# Shaping a nanobody against a Lysobacter immunity protein

The surface this nanobody covers is a patchwork of helix, strand and loop, where aromatic side chains lie beside exposed backbone. It belongs to an Immunity protein 35 domain-containing protein from Lysobacter.

Target sequence: MAAIDFEAARHLAQTRIASHAHLGQDEFVLVPEHTRETARGWVFFYNSREFVETGNASAMLAGNGPILVERDGTVIDLPTHCDWEEAIRTP

Starting nanobody: EVQLVESGGGLVQPGGSLTLSCAASGFTFSTSAMAWYRQAPGKKRELVAYIYASGGTLYMKSVKGRFTISRDNAKNSVYLQMNSLRAEDTAVYYCAAKERGGKEVYWGQGTLVTVSS

This is the structural model for those sequences.
């Protein structure tokens, strides 16, 4: 099975956060300087576009778990209640 | 009753370091987003650093590499380690919090950081 590259992983993460926004929330964007590459794949962080662009505190998201895209293209919503490094250690 | 109490501000020379602390109470800290904002004289309040409940961080460009936000859920505290301070970092620094599922942003009263020779 061929591993996907970073750009493919980024597009998958973008699609996942767009689906979260479609549920009646504001427009969401990835925060690319936070993306972490691990042995398992890439962890992407996201927030509202308004928060990222303006810093408006009212627009900050507070319960958005990061997105893991595994090297085979599997997309996983990580939990919001624990550290992302701990979350990716468990299968 | 929600409280955010900042501490650690003071006068420091350019190139120096300070650690700011924010002690939180009255809300569920471990699932909340936390941030530091600052307001320099004559300027609008601006985001400095943000930390997700899950531990990821976001920094404004001018502080990236010099400032580090961290949190300690056992102590209900968020920190800002400020290194390589510059005169333009002079501001009142505010702790901010937003609960999971909440609409309201909670604010501390601020702690003054002055960077001067």
């Amino acid at each position: 099975m061929a591993a996907i590259d970073f750009e493919a992983a980024r597009h998958l993460a973008q699609t996942r956060i767009a689906s979260h926004a479609h549920l009646g929330q504001d427009e969401f964007v990835l925060v690319p300087e936070h993306t972490r590459e691990t042995a398992r794949g890439w962890v992407f962080f996201y927030n509202s576009r308004e928060f990222v662009e303006t810093g408006n505190a009212s627009a900050m998201l507070a319960g958005n778990g990061p997105i893991l895209v595994e090297r085979d293209g599997t997309v996983i919503d990580l939990p919001t209640h624990c550290d992302w490094e701990e979350a990716i250690r468990t299968p | 009753e929600v409280q955010l109490v900042e501490s650690g501000g003071g006068l420091v020379q350019p190139g120096g370091s300070l650690t700011l602390s924010c002690a939180a109470s009255g809300f569920t800290f471990s699932t909340s987003a936390m941030a530091w904002y600052r307001q320099a004289p004559g300027k609008k309040r601006e985001l400095v650093a943000y930390i997700y409940a899950s531990g990821g961080t976001l920094y404004m460009k001018s502080v990236k590499g010099r400032f580090t936000i961290s949190r300690d859920n056992a102590k209900n505290s968020v920190y800002l380690q400020m290194n390589s301070l510059r005169a333009e970092d002079t501001a009142v620094y505010y702790c901010a919090a937003k609960e999971r599922g909440g609409k309201e942003v909670y604010w501390g009263q601020g702690t003054l950081v002055t960077v001067s020779s």

At the start, CDR2 meets target H34, F45 and F51, while CDR3 and the framework cover target A57, M60 and A62. Numbering is sequential along each chain and follows no antibody scheme. All structures and binding effects here are computed, not measured.

## K98W

The K98W variant should bind better than the starting design: agree or disagree? Disagree; it is predicted to bind worse. In CDR3, K98 hydrogen-bonds to the backbone of target S58 and M60 and rests against M60 and A62. Tryptophan may not fit this arrangement, but the variant yields no reliable structure to check.

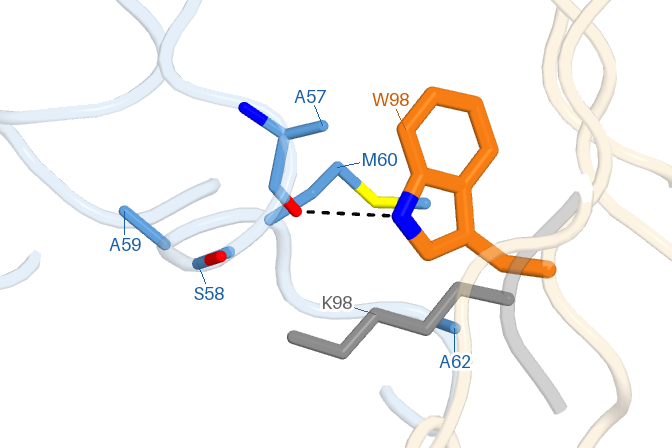
K98W beside target S58, M60 and A62, with the old side chain gray, the new one orange and target residues blue. In every panel, a dashed line is a polar contact in that particular model; only those that persist from model to model count as bonds in the text.

## Y52L

Does Y52L improve on the running best? No, predicted binding is on a par. The CDR2 tyrosine touches target F45, Y46 and N64 and bonds to the Y46 backbone, whereas leucine only grazes N47, L61 and N64. Binder Y50 loses contacts too, so the contacts do not explain the tie.

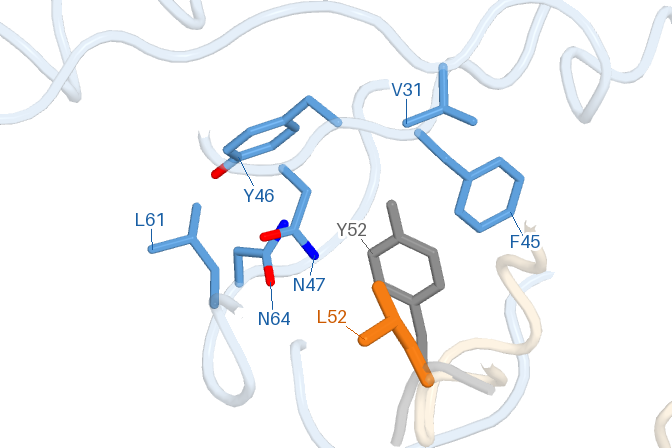
Y52L among target F45, Y46, N47, L61 and N64.

## V105M

What is the predicted effect of V105M on binding? Negative. V105 in CDR3 sits against target A57, on a helix. The longer methionine may be hard to accommodate there, though the variant cannot be placed with confidence.

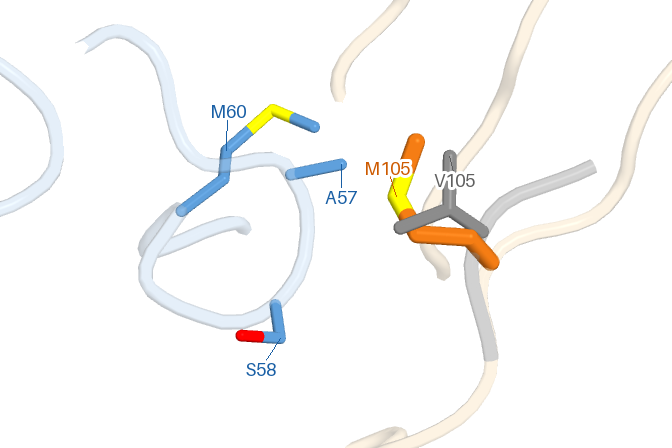
V105M near target A57, S58 and M60.

## Y50W/Y52R/L58Q

Does Y50W/Y52R/L58Q raise, lower or preserve binding? It lowers predicted binding. The original CDR2 trio covers target H34, F45, F51 and M60, with Y50 hydrogen-bonding to N47 and the L61 backbone. Added bulk, charge and polarity may disturb that packing, but no dependable pose emerges and no single substitution can be blamed.

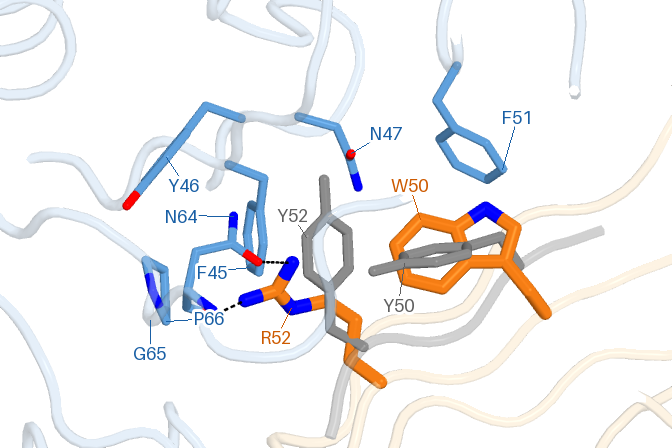
Y52R and Y50W near target F45, Y46, N47, F51 and N64.

## S54P

S54P makes a better binder than the running best: agree or disagree? Agree, it is predicted to bind better and is carried forward. The CDR2 serine touches target P66 and shares a backbone hydrogen bond with W84; proline lies against D83 instead. Binder Y52 moves from target F45 and Y46 toward A62 and G63, and binder Y50 gains a bond to N64. Proline's restricted backbone may favor this loop arrangement.

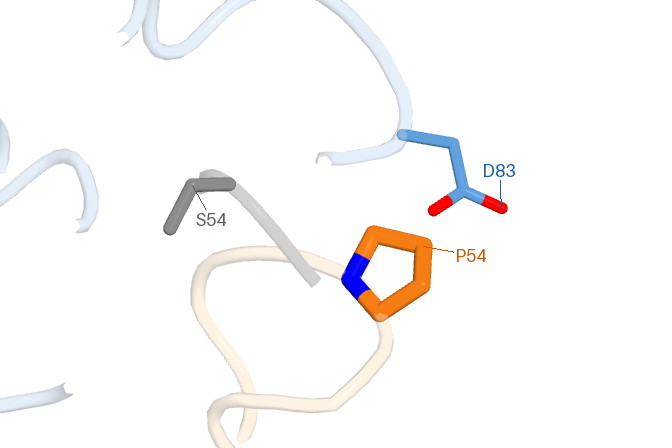
S54P beside target D83, with the old binder laid onto the new pose.

## Y52F/A96E

Compared with the running best, has binding improved with Y52F/A96E? No, predicted binding declines sharply, and no trustworthy pose remains. Phenylalanine lacks the hydroxyl of Y52, a residue that now bonds to target T80 and the G63 backbone. Glutamate puts a charge where A96 of CDR3 just brushes the nonpolar target M60. Either could be costly.

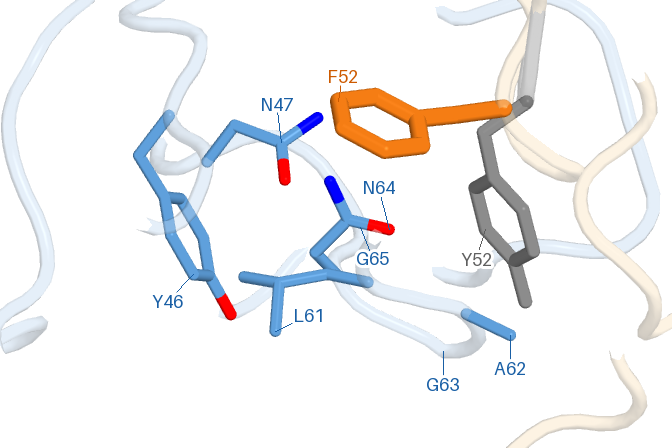
Y52F near target A62, G63 and N64, with the variant laid onto the earlier design's pose.

## P54N/G55D

What does P54N/G55D do to predicted binding? The effect is negative. In CDR2, asparagine replaces proline's packing against target D83 with a hydrogen bond. Binder G55 has a backbone bond to target H34, while aspartate forms a salt bridge with R36, touches F45 and bonds to W84. These attractive contacts do not explain the decline; losing the proline, or the bond from binder Y50 to target N64, might.

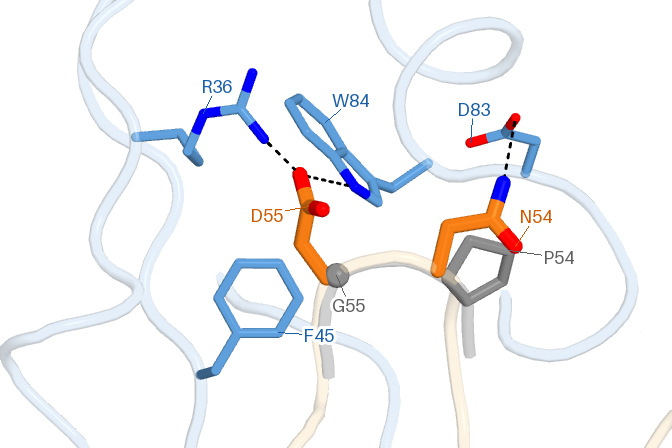
G55D and P54N with target R36, F45, D83 and W84.

## S30N/A33T

Is binding raised, lowered or preserved by S30N/A33T? It is predicted to fall steeply. In CDR1, S30 scarcely reaches target T80, while A33 lies against A62. A branched threonine could crowd that loop, but the substitutions come together and the variant's placement is uncertain.

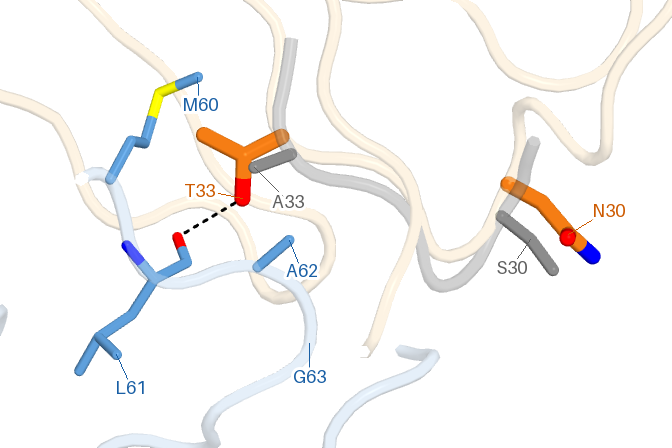
A33T and S30N with target M60, L61, A62 and G63.

## Y52I

Y52I beats the running best: agree or disagree? Disagree; predicted binding is about equal, so the S54P design stays. Isoleucine keeps tyrosine's contacts with target A62, N64 and T80 without its hydrogen bonds to G63 and T80. Nonpolar packing seems sufficient in this setting.

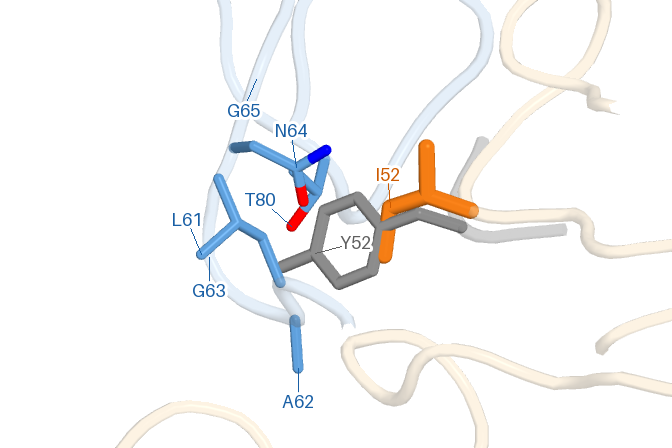
Y52I near target A62, G63, N64 and T80.

## G56L/T57A/L58S

Does G56L/T57A/L58S improve binding over the running best? Yes, predicted binding improves, and all three CDR2 substitutions are kept. Where glycine hardly reaches target F45, L56 lies against H34, F45 and H81. Binder position 57 retains its backbone bond to H34, and position 58 trades packing against target V31 and F51 for hydrogen bonds to E33 and H34.

The pose shifts, with binder Y52 taking over Y50's bonds to target N47 and L61. Both the added packing and the polar contacts may contribute.

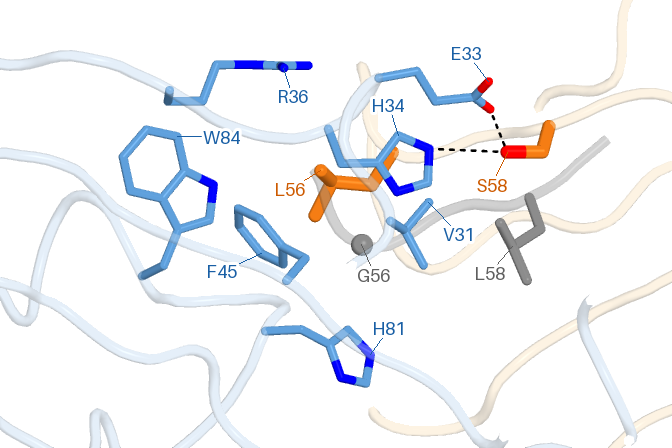
L58S and G56L with target V31, E33, H34, F45 and H81.

## A57P/S58P

How is A57P/S58P expected to affect binding? Negatively. In a shifted pose, binder P57 touches target F45 and W84, and the backbone bond to H34 passes from position 57 to P58. The serine's bond to target E33 disappears. That loss, or the stiffness of consecutive prolines, may outweigh the new packing.

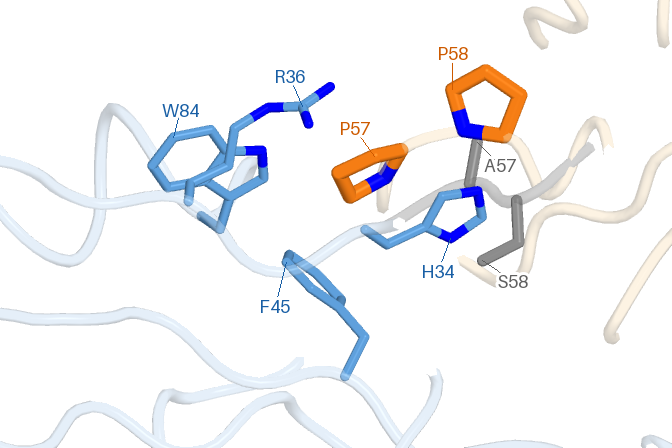
A57P and S58P near target H34, F45 and W84, with the old binder laid onto the new pose.

## Y52I/K98W

Does Y52I/K98W raise, lower or preserve binding? It raises predicted binding and becomes the running best. W98 gives up lysine's backbone bonds to target S58 and M60, but spans F51, A57, M60 and A62 and bonds to the A57 backbone. Binder position 52 leaves target N47, M60, L61 and H81 for H34 and F45.

On earlier designs, K98W alone is unfavorable and Y52I neutral. The gain therefore probably depends on their pairing, on the remodelled CDR2, or on both.

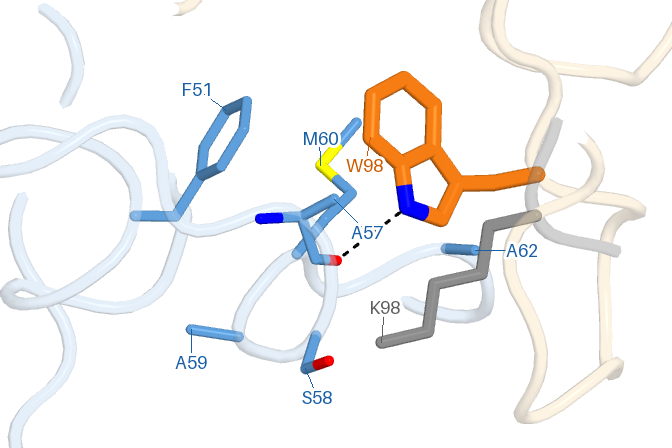
K98W with target F51, A57, M60 and A62.

## L56G

The L56G variant binds better than the running best: agree or disagree? Disagree; it is computed to bind worse. Leucine covers target H34, R36 and F45, whereas glycine only skims H34, and neighboring binder G55 loses its backbone bond to R36. This lone reversion suggests that the leucine helps anchor CDR2.

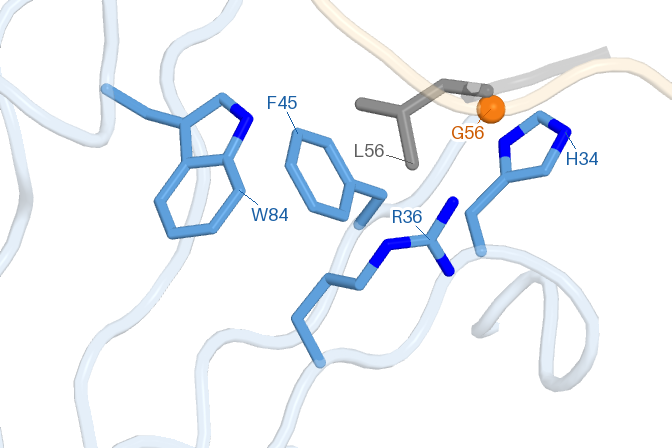
L56G beside target H34, R36, F45 and W84.

## A53G/A57T/S58L

Has binding improved in the A53G/A57T/S58L version? No, modelled binding declines. Binder position 53 has no consistent contact either way, and 57 keeps its backbone bond to target H34. Leucine at 58 leans on target E33 but cannot make serine's hydrogen bonds to E33 and H34. That is a plausible cost, although glycine could also loosen the loop.

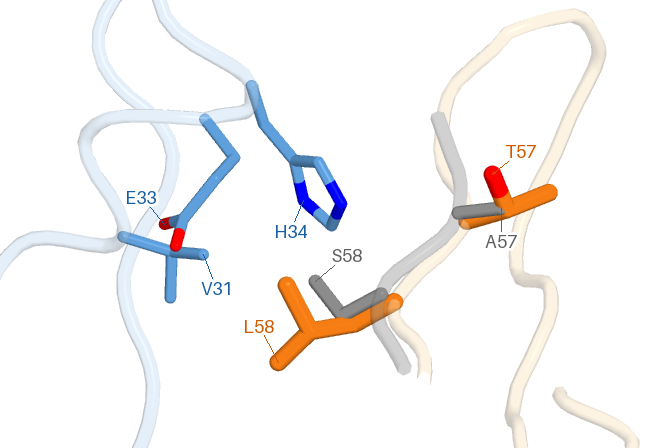
S58L and A57T near target V31, E33 and H34.

## S58D/R100I/V105I

What is the predicted effect of S58D/R100I/V105I? Strongly negative. Aspartate replaces serine's hydrogen bonds with a negative charge close to target E33. In CDR3, I100 still touches target H81 but lacks arginine's backbone bonds to T80 and H81, while I105 meets target A57 as valine does. Charge repulsion is a likely contributor, though it is not tested alone.

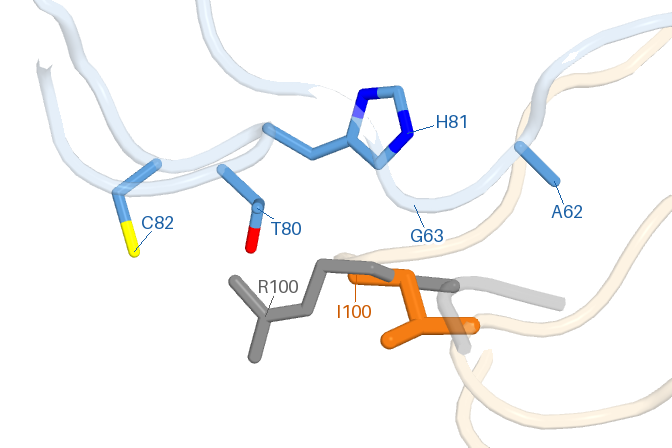
R100I near target T80, H81 and C82.

## W98Y

Will W98Y raise, lower or preserve binding? The prediction is that it lowers it. Tyrosine retains contact with target A57 and M60, but loses F51, A62 and the bond to the A57 backbone. The smaller ring apparently cannot span the patch that tryptophan covers in this pose.

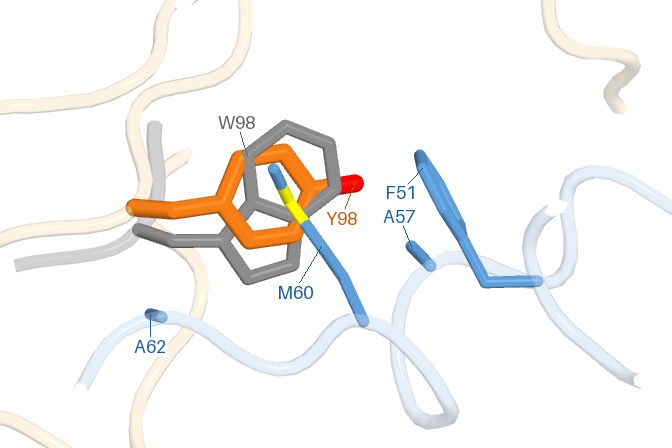
W98Y among target F51, A57, M60 and A62.

## R100E

R100E outperforms the running best: agree or disagree? Disagree; predicted binding is about equal, and arginine stays. R100 lies along target T80 and H81 and bonds to their backbone, while glutamate only brushes A62, T80 and C82. The arginine's contacts seem to add little.

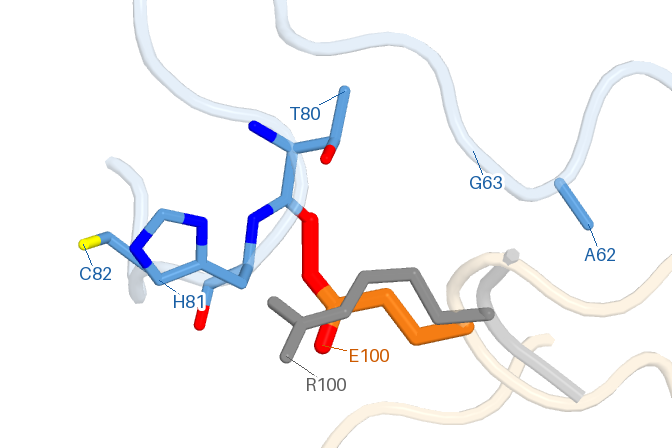
R100E near target A62, T80, H81 and C82.

## What this target wants from a binder

The best design carries Y52I/S54P/G56L/T57A/L58S/K98W. It has a confidently modelled interface and is predicted to bind far better than the start.

Final nanobody: EVQLVESGGGLVQPGGSLTLSCAASGFTFSTSAMAWYRQAPGKKRELVAYIIAPGLASYMKSVKGRFTISRDNAKNSVYLQMNSLRAEDTAVYYCAAWERGGKEVYWGQGTLVTVSS

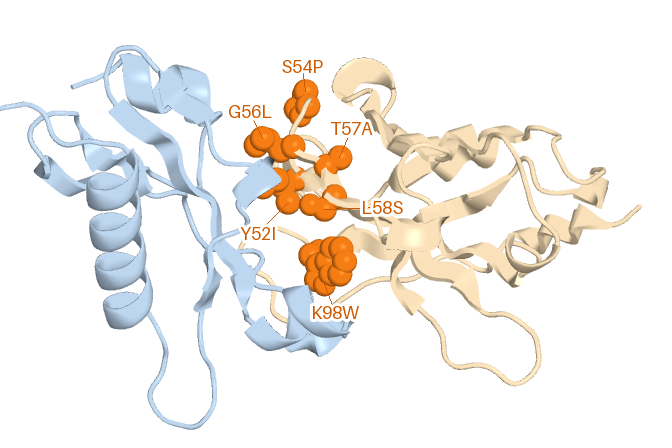
The whole final complex, with the target pale blue, the binder pale orange and side chains that differ from the start as orange spheres.

The predictions favor two anchors. In CDR2, leucine at 56 covers target H34, R36 and F45, a small polar serine at 58 bonds to E33 and H34, and the backbone at 55 and 57 adds hydrogen bonds. Proline at 54 helps, perhaps by shaping the loop. In CDR3, tryptophan at 98 spans target F51, A57, M60 and A62, though it is favored only in the design with I52 and the remodelled CDR2. Binder Y37, L47, Y50, V105 and W107 complete the packing around target F51 and A57.

Binder position 52 tolerates aliphatic side chains, and 100 even accepts a charge reversal. The predictions argue against glycine at 56, shrinking the ring at 98 and methionine at 105. Less certainly, because they come only in combinations, they also discourage aspartate or leucine at 58, paired prolines at 57 and 58, a larger residue at 33 and a negative charge at 96.